# Shaping a minibinder against HypA

The target is the hydrogenase maturation factor HypA from a Chloroflexota bacterium, a member of a family that helps deliver nickel to hydrogenases. The site considered here combines a helical stretch near its N-terminus with strands and loops from later in the chain.

Target sequence: MHEGALTEDLFEHVLIHAKEANARRVARVKVTIGALSDATPDSIKFYFDALAPGTLAEGAALEFESAPGLAHCVACNKDVEIDELYAACPDCGAFPLKVTRGNGVYLSSLEVETDEAKHEHIHK

Starting binder, 63 residues with three helices: PNNSGAARAAMAKEMLHFAFENMPPSEAAELRRFIEEHRGDQDAIEDKIIEFYRDLMKRLGLQ

All structures and outcomes here are model predictions, and experiments might show something different. Each step mutates the best design so far and is compared with it.

## Binder helices 1 and 3

Step 1. What happens with valine in place of Ile49, in helix 3?

Result: The modelled interface is about the same. The starting binder has no reliable placement on HypA, and removing one carbon here does not give it one. Ile49 stays.

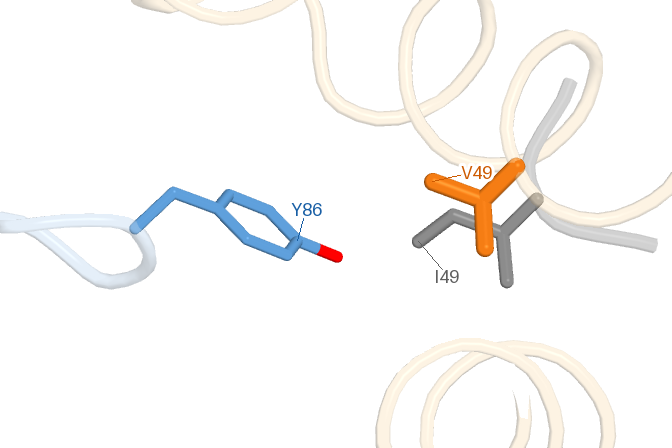
Valine in place of Ile49 near target Tyr86, with the old side chain gray, the new one orange and target residues blue. The close-ups each come from a single predicted structure, whose polar contacts are dashed; the text follows the consensus of the predictions, so the two can differ.

Step 2. How does valine in place of Leu16, in helix 1, fare?

Result: The modelled interaction hardly changes. Neither version docks convincingly, so there are no dependable contacts to compare. Leu16 stays.

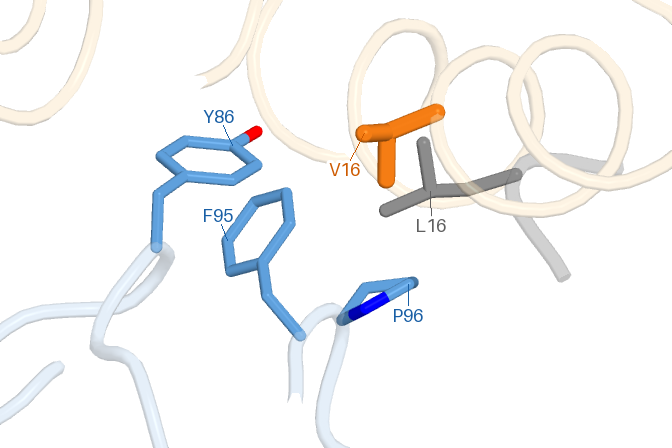
Valine in place of Leu16, with target Tyr86, Phe95 and Pro96.

Step 3. What about methionine in place of Ile45, in helix 3?

Result: The modelled interface holds level. Trading a branched hydrophobic side chain for a flexible one leaves the binder's position uncertain, and the starting sequence remains the best design so far.

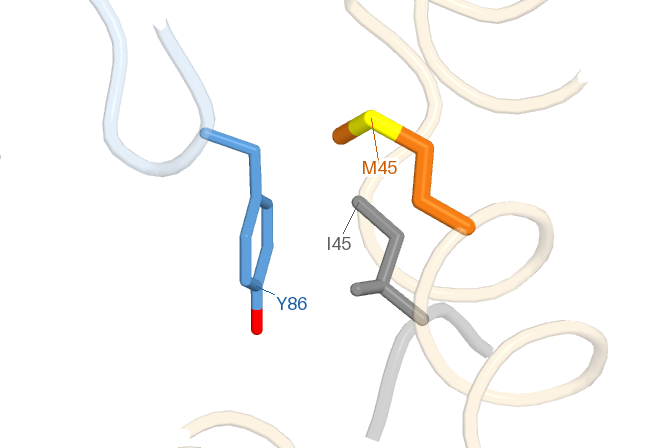
Methionine in place of Ile45, with target Tyr86.

Step 4. What does asparagine in place of Gln42, also in helix 3, do?

Result: The modelled interface improves. The binder now takes a well-defined position, with Asn42 against target Tyr86. Asparagine keeps the amide but is one carbon shorter, which may let the helix settle beside that ring. This becomes the best design so far.

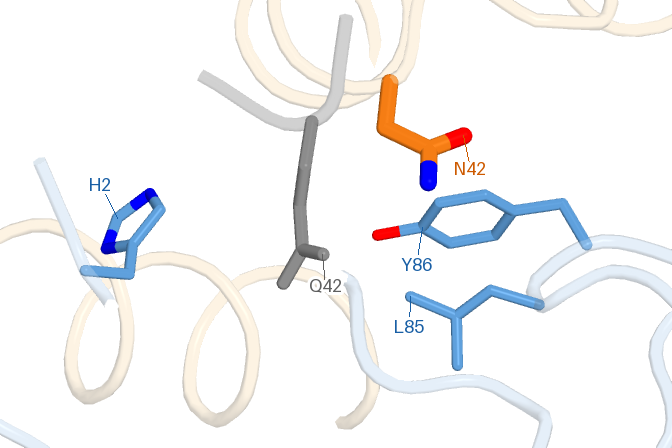
Asparagine in place of Gln42, with target His2, Leu85 and Tyr86.

## Around target Phe95 and Pro96

Step 5. What follows from serine in place of Arg32, in binder helix 2?

Result: The modelled interaction gets weaker. Arg32 lies against target Phe95 and hydrogen-bonds to the backbone of target Gly93; with serine, the placement becomes uncertain. Serine is probably too short for either job, so Arg32 stays.

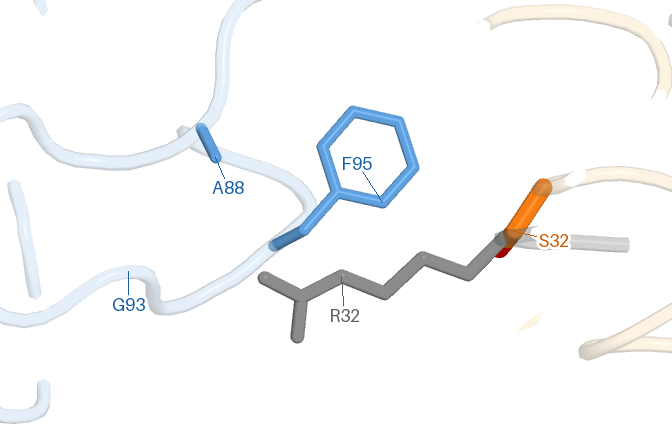
Serine in place of Arg32, with target Ala88, Gly93 and Phe95.

Step 6. How does phenylalanine in place of Leu16 fare?

Result: The modelled interface deteriorates. Leu16 nestles among target Tyr86, Phe95 and Pro96, whereas the variant has no reliable docking. A rigid ring may fit poorly among these three rings, despite being hydrophobic. The mutation is dropped.

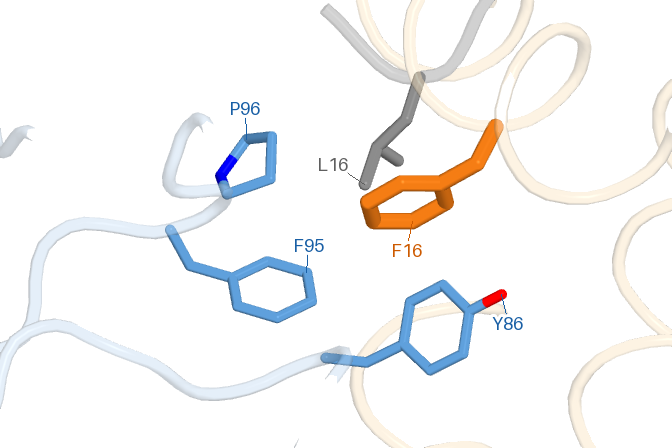
Phenylalanine in place of Leu16, with target Tyr86, Phe95 and Pro96.

Step 7. What about tyrosine in place of Phe20, further along helix 1?

Result: There is little change in the modelled interaction. Both rings rest on target Phe95 and Pro96, and the added hydroxyl seems neither to help nor to interfere. Phe20 stays.

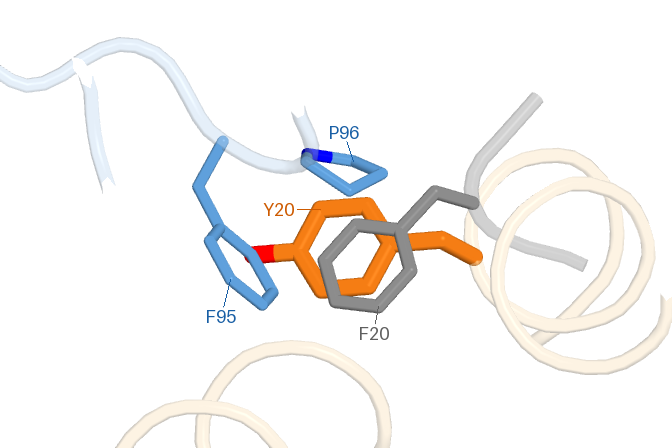
Tyrosine in place of Phe20, with target Phe95 and Pro96.

## The binder's loops and neighbouring helices

Step 8. What happens with lysine in place of Gly5, in the N-terminal loop, and valine in place of Ile35, in helix 2?

Result: The modelled interface is much as before. Gly5 only grazes target His2, and Lys5 only grazes target Asp38, with no salt bridge. Val35 preserves isoleucine's packing on target Phe95. Neither mutation is kept.

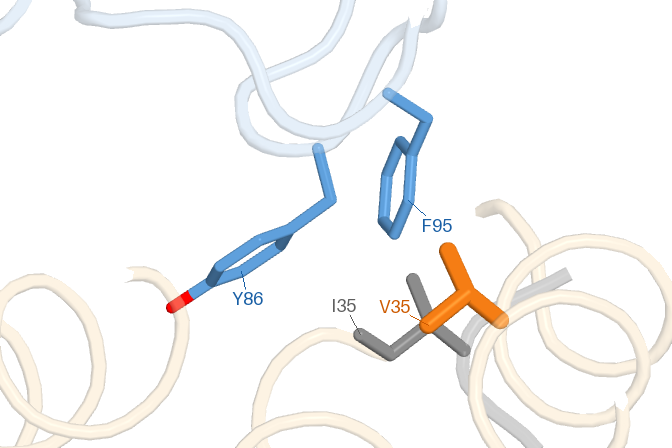
Valine in place of Ile35, with target Tyr86 and Phe95.

Step 9. What comes of methionine in place of Lys13 and leucine in place of Phe20, both in helix 1?

Result: The modelled interaction stays about as strong. Lys13 brushes target Leu85, Tyr86 and Asn103, while Met13 packs against Leu85 and Tyr86. Leu20 still covers target Phe95 and Pro96. A gain at one position could be hiding a loss at the other, and neither mutation is carried forward.

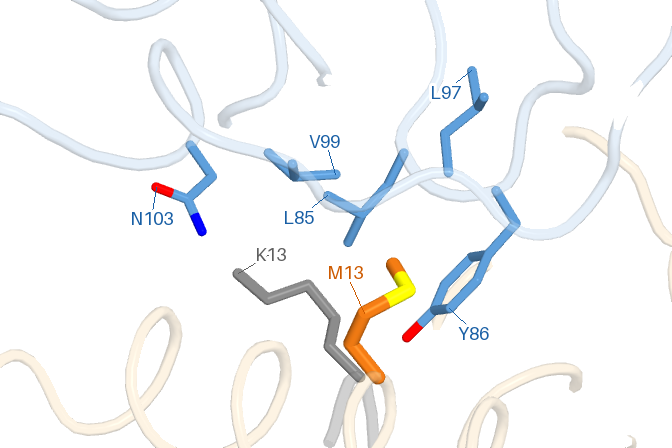
Methionine in place of Lys13, with target Leu85, Tyr86, Leu97, Val99 and Asn103.

Step 10. What does histidine in place of Asn3, in the N-terminal loop, do?

Result: It makes little difference to the modelled interface. Asn3 has only a glancing contact with target His2, and the histidine finds no lasting partner, so little appears to be at stake. Asn3 stays.

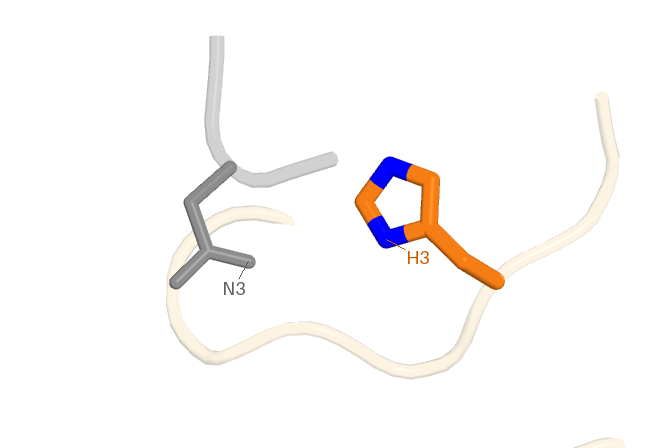
Histidine in place of Asn3, with the old binder laid onto the new pose and no target residue close enough to draw.

Step 11. What happens with leucine in place of Ile35 and methionine in place of Arg39, in the loop after helix 2?

Result: The modelled interface deteriorates sharply, and the binder loses its defined position. Before the change, Ile35 packs on target Phe95, while Arg39 lies against target Glu84, forms a salt bridge with it and hydrogen-bonds to the backbone of target Tyr86. Methionine cannot reproduce those polar contacts, but leucine's different branching could also be responsible. Both mutations are dropped.

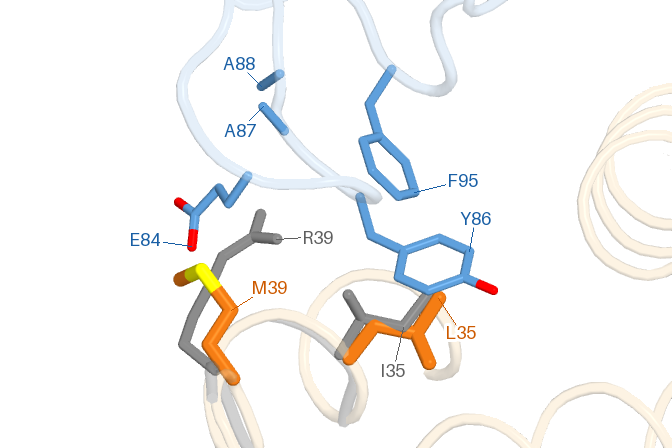
Methionine in place of Arg39 and leucine in place of Ile35, with the variant laid onto the earlier pose beside target Glu84, Tyr86 and Phe95.

## Around target Tyr86

Step 12. How do valine in place of Ala12, in helix 1, and tyrosine in place of Ile49, in helix 3, fare together?

Result: The modelled interaction gets much weaker. Ala12 skims target Tyr86 and Ile49 packs against it, but the variant cannot be placed with confidence. Both mutations add bulk beside the same ring, so crowding is plausible, though neither can be singled out. Neither is kept.

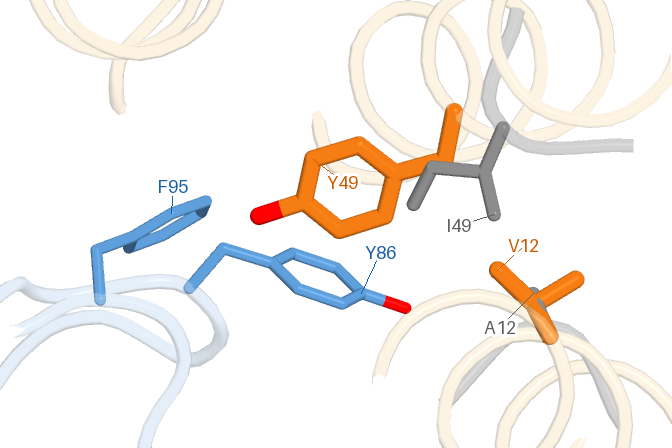
Tyrosine in place of Ile49 and valine in place of Ala12, with target Tyr86 and Phe95.

Step 13. What about histidine in place of Leu16?

Result: The modelled interface deteriorates. Leucine's packing on target Tyr86, Phe95 and Pro96 gives way to an uncertain placement. Since phenylalanine also fares worse, a flat ring may be the problem, with histidine's polarity a possible further cost. The earlier valine test, made without a settled pose, says little about this fit. Leu16 stays.

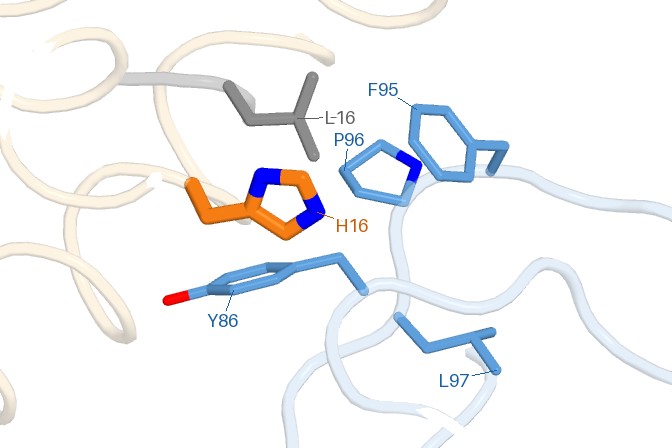
Histidine in place of Leu16, with target Tyr86, Phe95, Pro96 and Leu97.

## The N-terminal loop and the loop after helix 2

Step 14. What does phenylalanine in place of Ser4 do?

Result: The modelled interface improves greatly. Ser4 has no persistent target contact, whereas Phe4 packs against target Leu6, Asp9, Leu10, His13 and Val105, and its backbone hydrogen-bonds to that of Val105. The ring probably anchors the loop by covering hydrophobic surface between the target's helix and strand.

The pose shifts too. Binder Asn2 now rests on target Tyr106 and Leu107 and hydrogen-bonds to the Leu107 backbone, while binder Arg39 loses its hydrogen bond to target Tyr86. This becomes the best design so far.

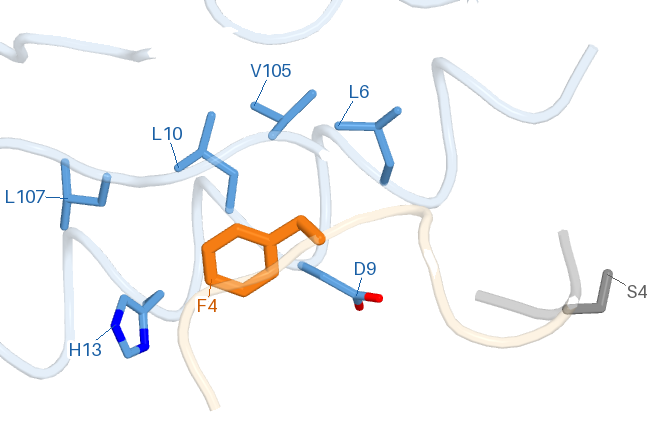
Phenylalanine in place of Ser4, with the old binder laid onto the new pose beside target Leu6, Asp9, Leu10, His13 and Val105.

Step 15. What happens with valine in place of Gly5 and methionine in place of Arg39?

Result: The modelled interaction gets stronger. Gly5 lightly touches target Leu6 and Asn103, while Val5 packs against Asn103. Arg39 by now only rests on target Glu84, and Met39 extends that packing to Tyr86 and Ala87. Binder Pro1 gains contact with target His13, and binder Asn2 trades its previous Tyr106 and Leu107 contacts for a backbone-to-backbone hydrogen bond with Leu107.

The credit cannot be divided between the mutations. Methionine may cost less than in step 11 because arginine's polar contacts are already gone, though its partner mutation also differs. Both are carried into the new best design so far.

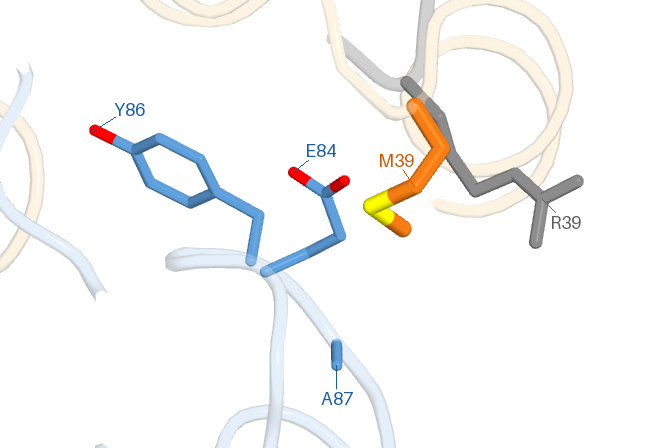
Methionine in place of Arg39, with target Glu84, Tyr86 and Ala87.

Step 16. How do tyrosine in place of Val5 and tryptophan in place of Met39 fare?

Result: The modelled interface deteriorates substantially. Valine's packing on target Asn103 gives way to faint tyrosine contacts with target Leu6, Asn103 and Gly104. Trp39 touches the same target residues as methionine: Glu84, Tyr86 and Ala87. Either ring may be too bulky, but the contacts do not fully explain so large a loss. Both mutations are dropped.

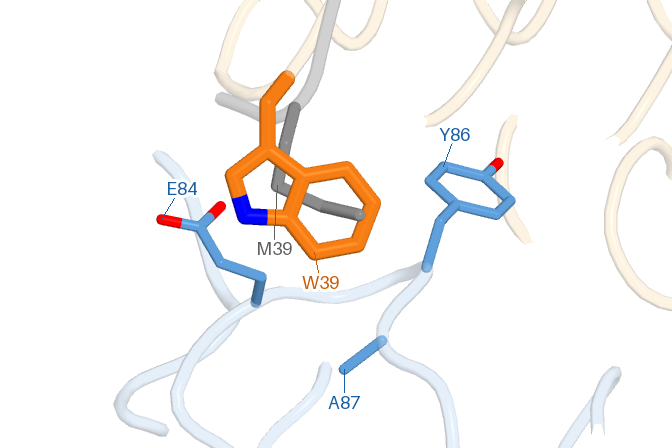
Tryptophan in place of Met39, with target Glu84, Tyr86 and Ala87.

## What HypA asks of a binder

The best design overall comes from step 15, carrying Phe4, Val5, Met39 and Asn42. Its modelled interface is confidently placed and greatly improved over the start.

Final sequence: PNNFVAARAAMAKEMLHFAFENMPPSEAAELRRFIEEHMGDNDAIEDKIIEFYRDLMKRLGLQ

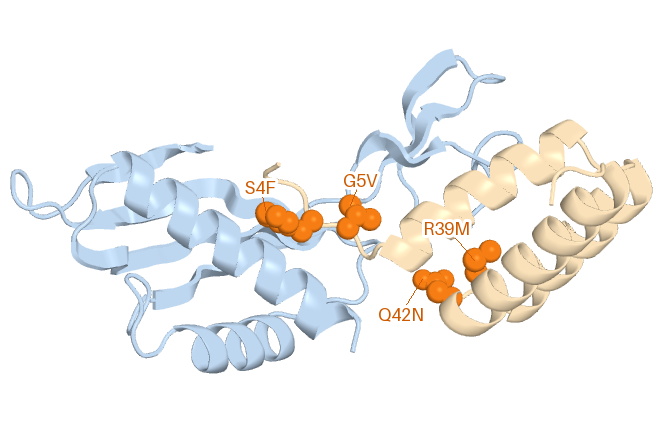
The final complex, with the target pale blue, the binder pale orange and side chains that differ from the start as orange spheres.

The predictions favor a binder that holds two regions. At the target's N-terminal helix and nearby strand, they favor an aromatic anchor, binder Phe4, against target Leu6, Asp9, Leu10 and His13. The backbones of binder residues 2 and 4 pair with target Leu107 and Val105, and binder Val5 rests on target Asn103.

At the target loop bearing Tyr86, Phe95 and Pro96, they favor leucine at binder position 16, a short amide at 42 and the long arginine at 32. Binder Ile35, Ile45 and Ile49 supply hydrophobic packing, as does position 20, where phenylalanine and tyrosine perform alike. Flexible Met39 suits the final pose alongside Val5. Polar contacts complete this region: binder Glu46 hydrogen-bonds to target Tyr86, and binder Lys13 and His17 to the target backbone.

The predictions disfavor rings at binder position 16 and serine at 32. They also warn, as pairs only, against Val12 with Tyr49, Tyr5 with Trp39, and Leu35 with Met39 in the earlier pose, where Arg39 holds a salt bridge.